# Side-chain replacements in a nanobody against a lipoyl-binding domain protein

The target was a lipoyl-binding domain-containing protein from Bacillus taeanensis.

Target sequence: MKQVIEALYSPCHGKVEEVYVKLGAYVYEWEKLFVIRTTEQIEEVSIGISGKISKLNIQKGDIVNPDMILAELEDDFVISGSD

Starting nanobody, numbered sequentially along the chain: QVQLQESGGGLVQAGGSLRLSCTYSGQISSRYIIGWFRQAPGKERETVATISLSRGRAQYADAVKGRFTISRDNAKDTVYLEMNSLKPEDTAVYYCASWRHVVSLNYPPNWGQGTQVTVSS

All structures and binding outcomes here were computational estimates, and none was measured.

## CDR3 and the contact with the target's Glu29

In silico, the Y107F variant's affinity was on par with that of the incumbent, the best design so far, which was initially the starting nanobody. In CDR3, Tyr107 had hydrogen-bonded to the target's Thr38, Glu40 and Gln41. Phenylalanine lost these bonds and the contact with Pro11 but still lay against the target's Cys12, Thr38 and Glu43, suggesting that the ring mattered more than the hydroxyl. Like other ties, it was not carried forward.

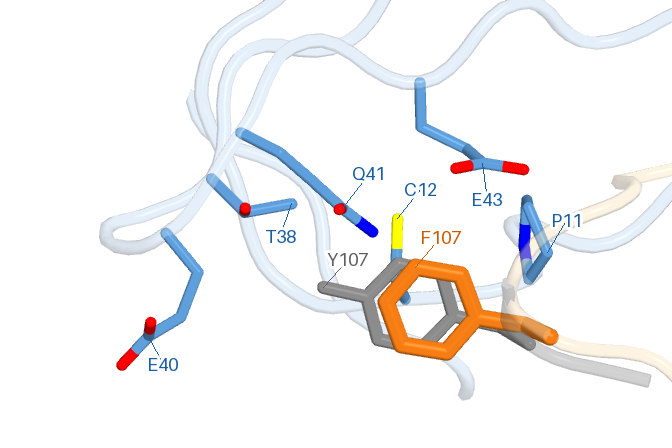
Y107F near the target's Pro11, Cys12, Thr38 and Glu43, with the old side chain gray, the new one orange and target residues blue. Here and below, any dashes link polar atoms that lie close in one sampled model; the description keeps to bonds found in a majority of the models.

As far as binding goes, R57S was predicted to be neutral. In CDR2, Arg57's salt bridge to the target's Glu29 became a serine hydrogen bond, so a positive charge appeared dispensable here.

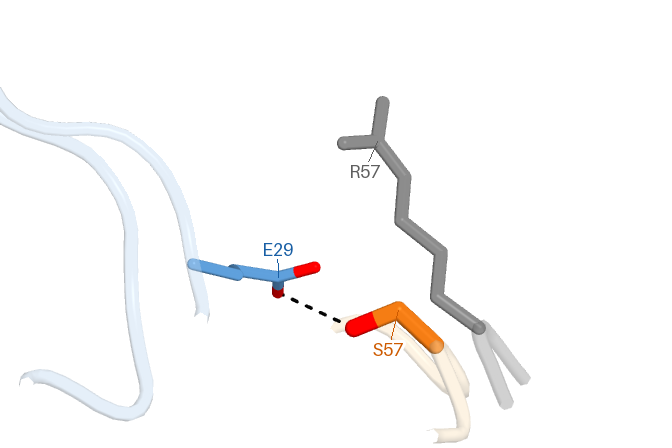
R57S beside the target's Glu29.

The V102N design came back with lower predicted affinity and was dropped. Val102 in CDR3 had nestled against the target's Leu8 and Val45, while the variant could not be placed reliably. A polar amide probably suited this hydrophobic patch poorly.

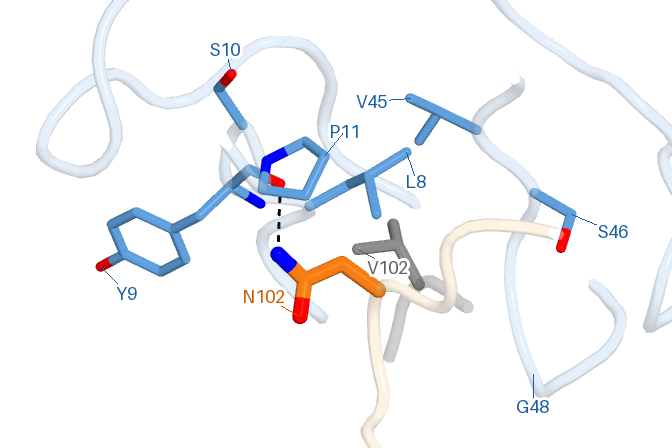
V102N near the target's Leu8, Pro11 and Val45.

Relative to the incumbent, V103A was expected to bind about the same. Val103 had hydrogen-bonded to the target's Ser46 backbone to backbone, which alanine could also do in principle. The variant's binding position was uncertain, however, so that explanation remained tentative.

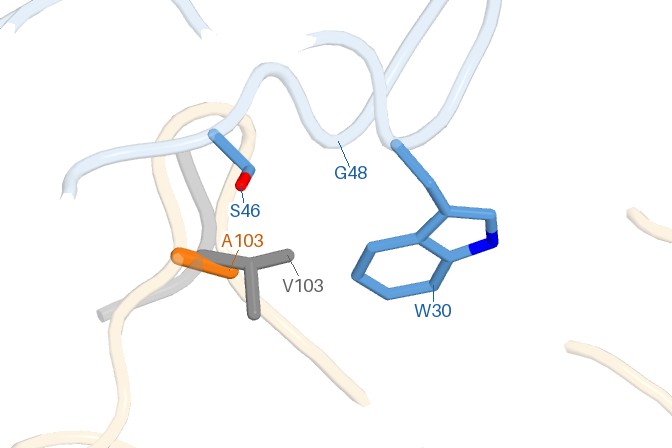
V103A near the target's Trp30, Ser46 and Gly48.

For V103H/N106H, the predicted outcome was a loss of affinity. Besides Val103's backbone bond, the incumbent had Asn106 touching the target's Gln41 and hydrogen-bonding to Glu43. Bulky histidines may have crowded this stretch of CDR3, but with no dependable model, neither could be singled out. Both were discarded.

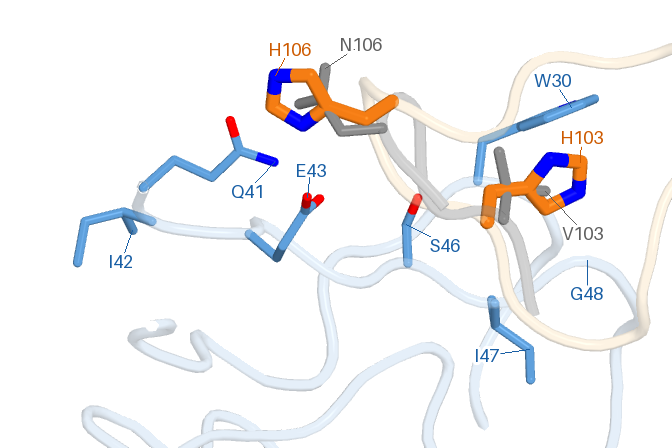
V103H/N106H near the target's Gln41, Glu43 and Ser46.

## Around the target's Glu43, Pro11 and Leu8

After L105I, the computed affinity was essentially unchanged. Leu105 had used its backbone to bond with the target's Glu43, whereas isoleucine only grazed Glu44. The nanobody shifted, and its Arg31 in CDR1 traded salt bridges with the target's Glu6 and Asp75 for contacts with Tyr9 and Pro66, perhaps an even exchange.

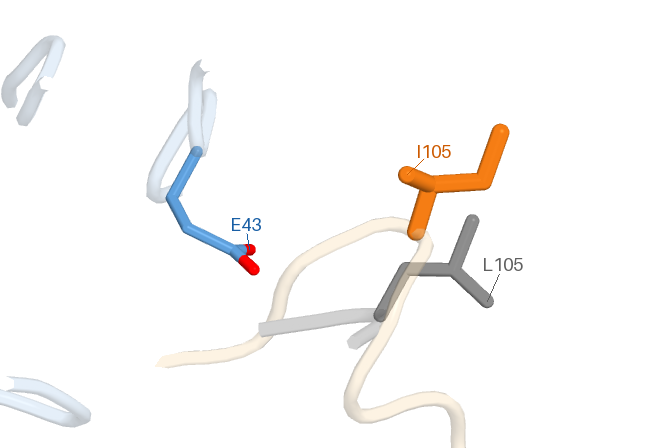
L105I beside the target's Glu43.

In silico, Q59P/S104I also matched the incumbent's affinity. Ile104 kept serine's contact with the target's Pro11 and leaned on Glu43 instead of hydrogen-bonding to it. As the nanobody moved, CDR2 position 59 left the target's Trp30 for Phe77, Val78 and Ile79. New nonpolar contacts may have offset lost polar ones.

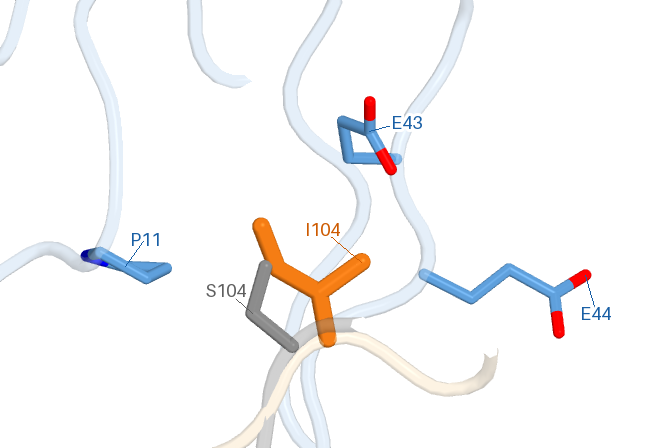
S104I near the target's Pro11, Glu43 and Glu44.

R31I/Y107S was predicted to be detrimental to binding and was set aside. It removed the charge that had paired with the target's Glu6 and Asp75, along with the ring that had covered Pro11 and Cys12. Either loss could have been responsible, and no trustworthy arrangement emerged.

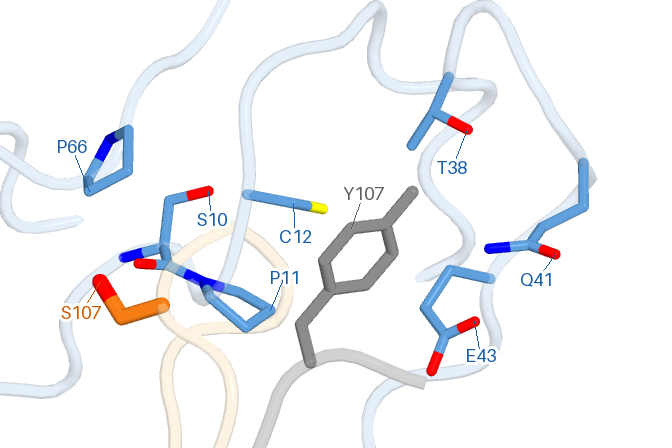
Y107S, laid onto the earlier design's pose, near the target's Pro11, Cys12 and Thr38.

The R55D/Y107I design likewise registered a drop in predicted affinity, leaving the incumbent in place. Arg55 in CDR2 had formed a salt bridge with the target's Asp76 and touched Phe77. Aspartate might have been repelled, and Ile107 lacked the aromatic ring, but the complex was too uncertain to test either idea.

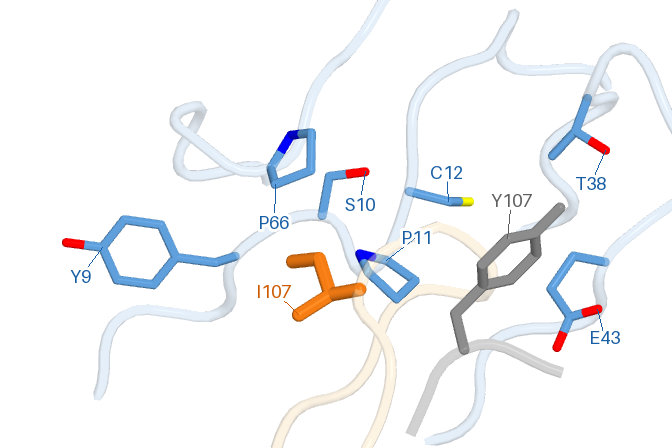
Y107I, laid onto the earlier design's pose, near the target's Pro11, Cys12 and Glu43.

Compared with the incumbent, I33H/V102H was expected to bind worse and was not kept. Ile33 in CDR1 had rested on the target's Gly48, and Val102 on Leu8 and Val45. Both nonpolar side chains became polar rings, and the variant found no convincing fit. This echoed V102N without isolating position 102.

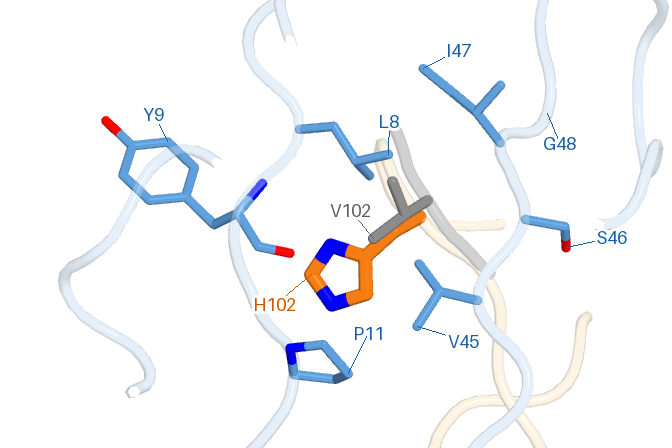
V102H near the target's Leu8, Val45 and Gly48.

## CDR2 and CDR3 across the binding face

For T50E/N106S, the prediction was a large gain of affinity, making it the new incumbent. Ser106 preserved asparagine's hydrogen bonding to the target's Glu43 and now touched Pro11. In CDR2, Thr50 had contacted and hydrogen-bonded to the target's Trp30, whereas Glu50 sat near the like-charged Glu29, normally a penalty. The nanobody also shifted: its Arg31 gave up its salt bridges and met the target's Tyr9, while its Ser54 bonded to Glu6. The contacts did not readily explain the gain or assign it to either replacement.

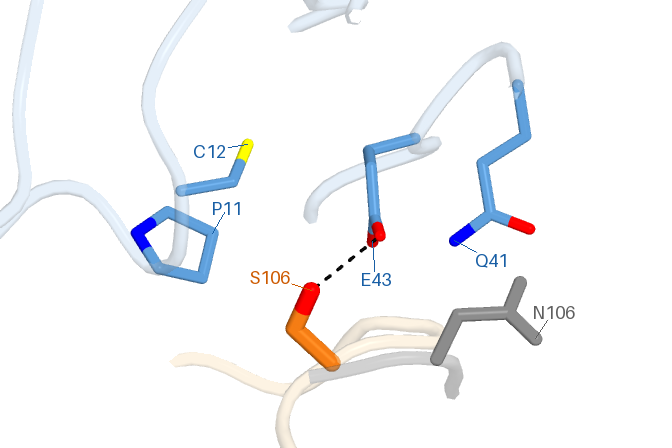
N106S near the target's Pro11, Gln41 and Glu43.

After W99D/S106N, the computed affinity was far lower, and the design was rejected. In the incumbent, CDR3's Trp99 had lain against the target's Trp30 and Gly48 and hydrogen-bonded to the latter's backbone. The variant had no reliable placement. Swapping a large ring for a small acid was a plausible cause, but so was undoing N106S.

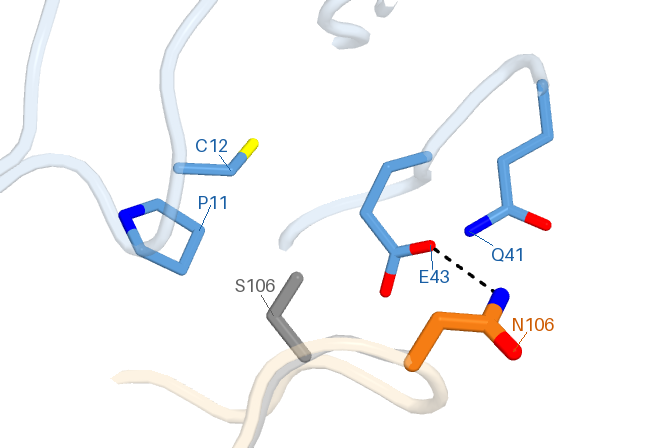
S106N near the target's Pro11, Gln41 and Glu43.

In silico, the S54N/R55A variant's affinity was level with that of the incumbent, which stayed. Asn54 maintained the hydrogen bond to the target's Glu6, and Ala55 still touched Val4, so arginine's length and charge seemed unnecessary here. A shift added hydrogen bonds elsewhere while costing CDR3 contacts with the target's Leu8, Pro11 and Glu43.

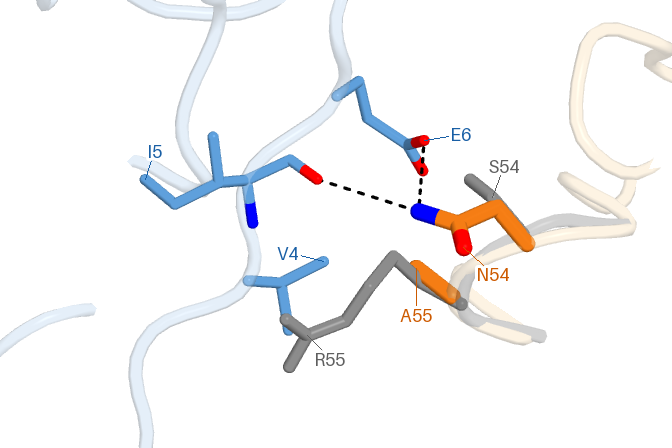
S54N/R55A near the target's Val4, Ile5 and Glu6, with the old binder laid onto the new pose.

For binding, R57S/V102F was predicted to be highly detrimental and was discarded. No credible complex emerged. Phenylalanine was perhaps too large for valine's place against the target's Leu8 and Val45. Although R57S alone had been tolerated earlier, Arg57 now paired with the target's Asp75, so its loss could also have mattered.

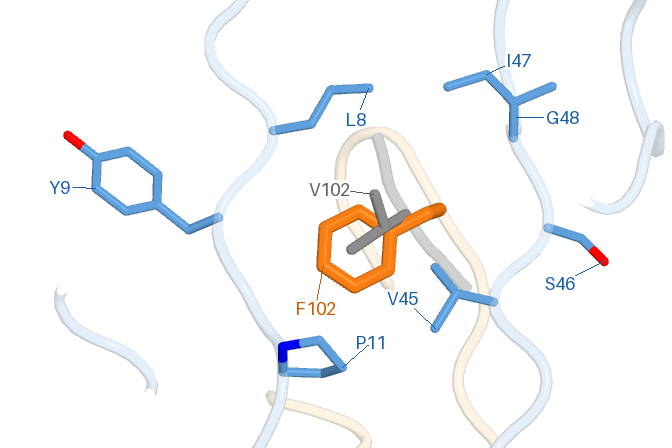
V102F near the target's Leu8, Pro11 and Val45.

The R100L/S104Y design showed a steep fall in predicted affinity and was not retained. Tyr104 still contacted the target's Pro11 and Val45 but lost serine's hydrogen bond to Glu43, and the binder's Tyr107 slipped off Pro11, hinting at crowding. CDR3 position 100 only brushed the target's Gly48 before and after, though removing a positive charge near an acidic target might also have hurt.

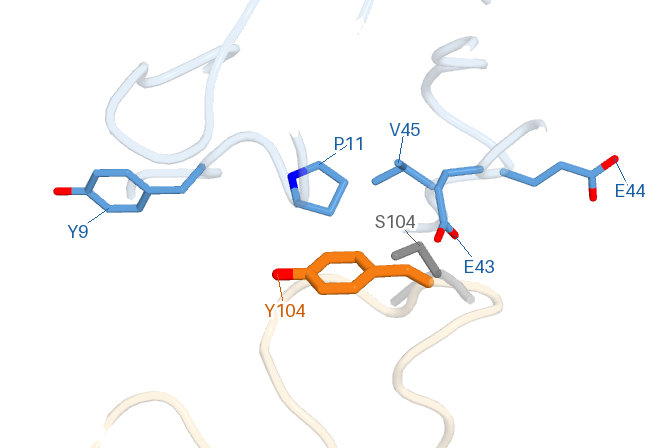
S104Y near the target's Pro11, Glu43 and Val45.

## Around the target's Gly48, Trp30 and Glu6

Relative to the incumbent, H101G/P109L was expected to bind better, and it took over. In CDR3, Gly101 gave up histidine's contacts with the target's Glu6 and Ile49 but kept the backbone bond to Gly48. Position 109 made no consistent target contact with either side chain. The nanobody repositioned, so that its Arg31 regained the salt bridge to the target's Glu6, its Ile33 reached Trp30, and its Glu50 no longer sat close to Glu29. Either replacement could have allowed this by altering the loop's flexibility.

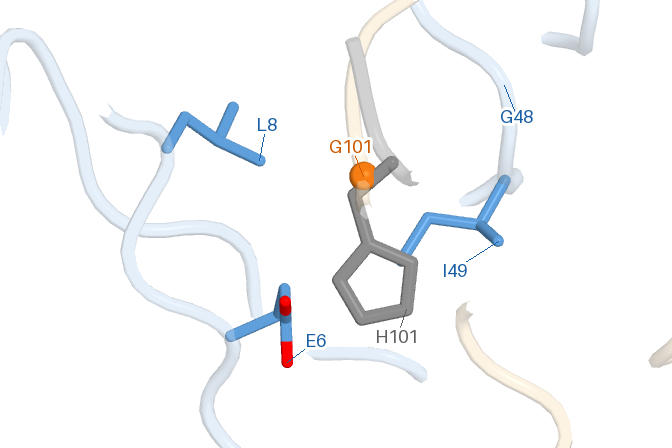
H101G near the target's Glu6, Leu8, Gly48 and Ile49.

For E50D, the predicted outcome was a gain of affinity, and it became the incumbent. Both acids rested against the target's Trp30, so the contacts did not explain the difference. The shorter side chain may simply have fitted more easily.

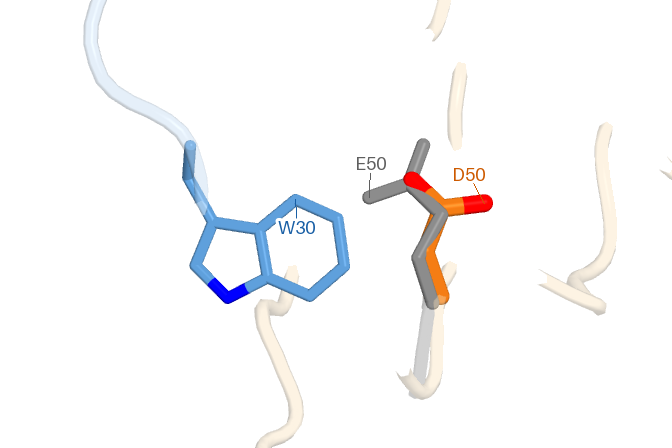
E50D beside the target's Trp30.

After S52R, the computed affinity was much lower, so Ser52 stayed. This CDR2 serine had sat against the target's Trp30. Arginine instead touched Ile49 and formed salt bridges with the target's Glu29 and Asp75, while the binder's Arg31 lost its packing on Asp75. The new ion pairs apparently did not repay the cost of accommodating a long side chain.

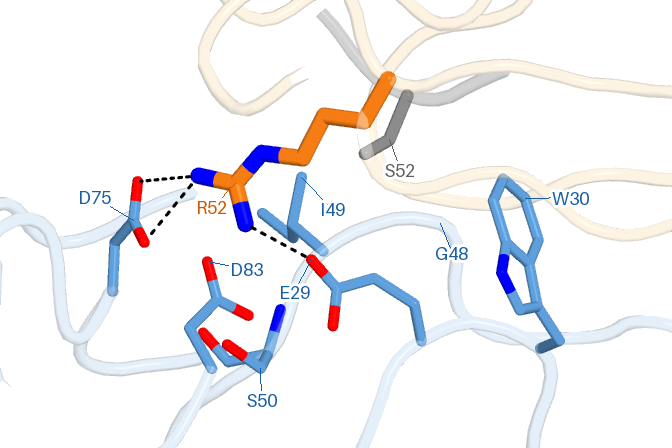
S52R near the target's Glu29, Trp30, Ile49 and Asp75.

In silico, the D50W/R100G variant's affinity declined sharply, and the incumbent stood. Trp50 still met the target's Trp30, but Gly100 lost the salt bridge that Arg100 had by now formed with the target's Glu6. Extra bulk at 50, lost charge at 100, or both could have been responsible.

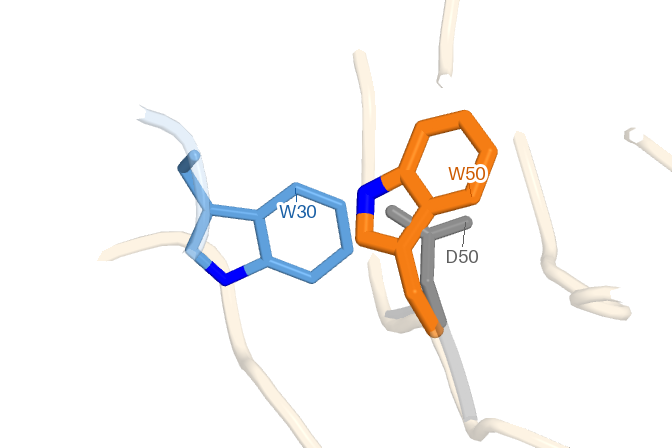
D50W beside the target's Trp30, with the old binder laid onto the new pose.

## What this target wants from a binder

The best design carried T50D/H101G/N106S/P109L. It was predicted to bind far better than the starting nanobody, with a confidently modelled interface.

Final sequence: QVQLQESGGGLVQAGGSLRLSCTYSGQISSRYIIGWFRQAPGKERETVADISLSRGRAQYADAVKGRFTISRDNAKDTVYLEMNSLKPEDTAVYYCASWRGVVSLSYPLNWGQGTQVTVSS

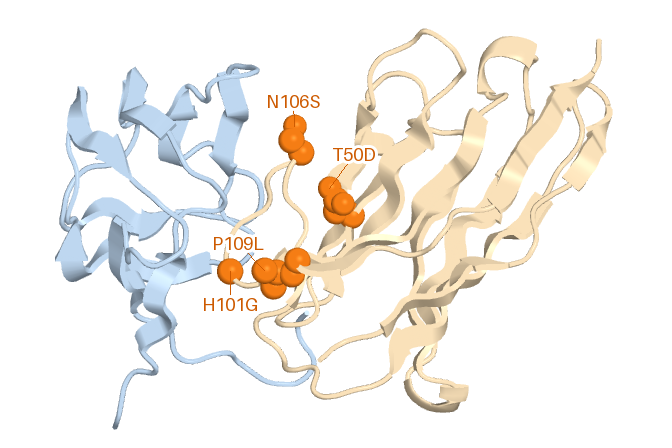
The final complex, with the target pale blue, the binder pale orange and side chains that differ from the start as orange spheres.

The predictions favored a CDR3 held by backbone hydrogen bonds, from Gly101, Val103 and Leu105 to the target's Gly48, Ser46 and Glu43, with Ser106 adding bonds to Gln41 and Glu43. Position 102 appeared to need a compact hydrophobic side chain against the target's Leu8 and Val45. Position 107 seemed to want an aromatic ring near the target's Cys12 and Thr38, with the hydroxyl optional.

Beside the target's Trp30, the models favored short side chains: aspartate over glutamate at 50, and serine over arginine at 52. Arg31 and Arg100 paired with the target's Glu6, and Arg31 also with Asp75, although their value was never tested singly. The arginines at 55 and 57 looked more replaceable.

The predictions argued against polar or bulky residues at 102 and against forcing in an arginine at 52 to gain salt bridges. More tentatively, since the evidence came from paired replacements, they disfavored large rings at 50, 104 and 106 and the loss of the aromatic residues at 99 and 107.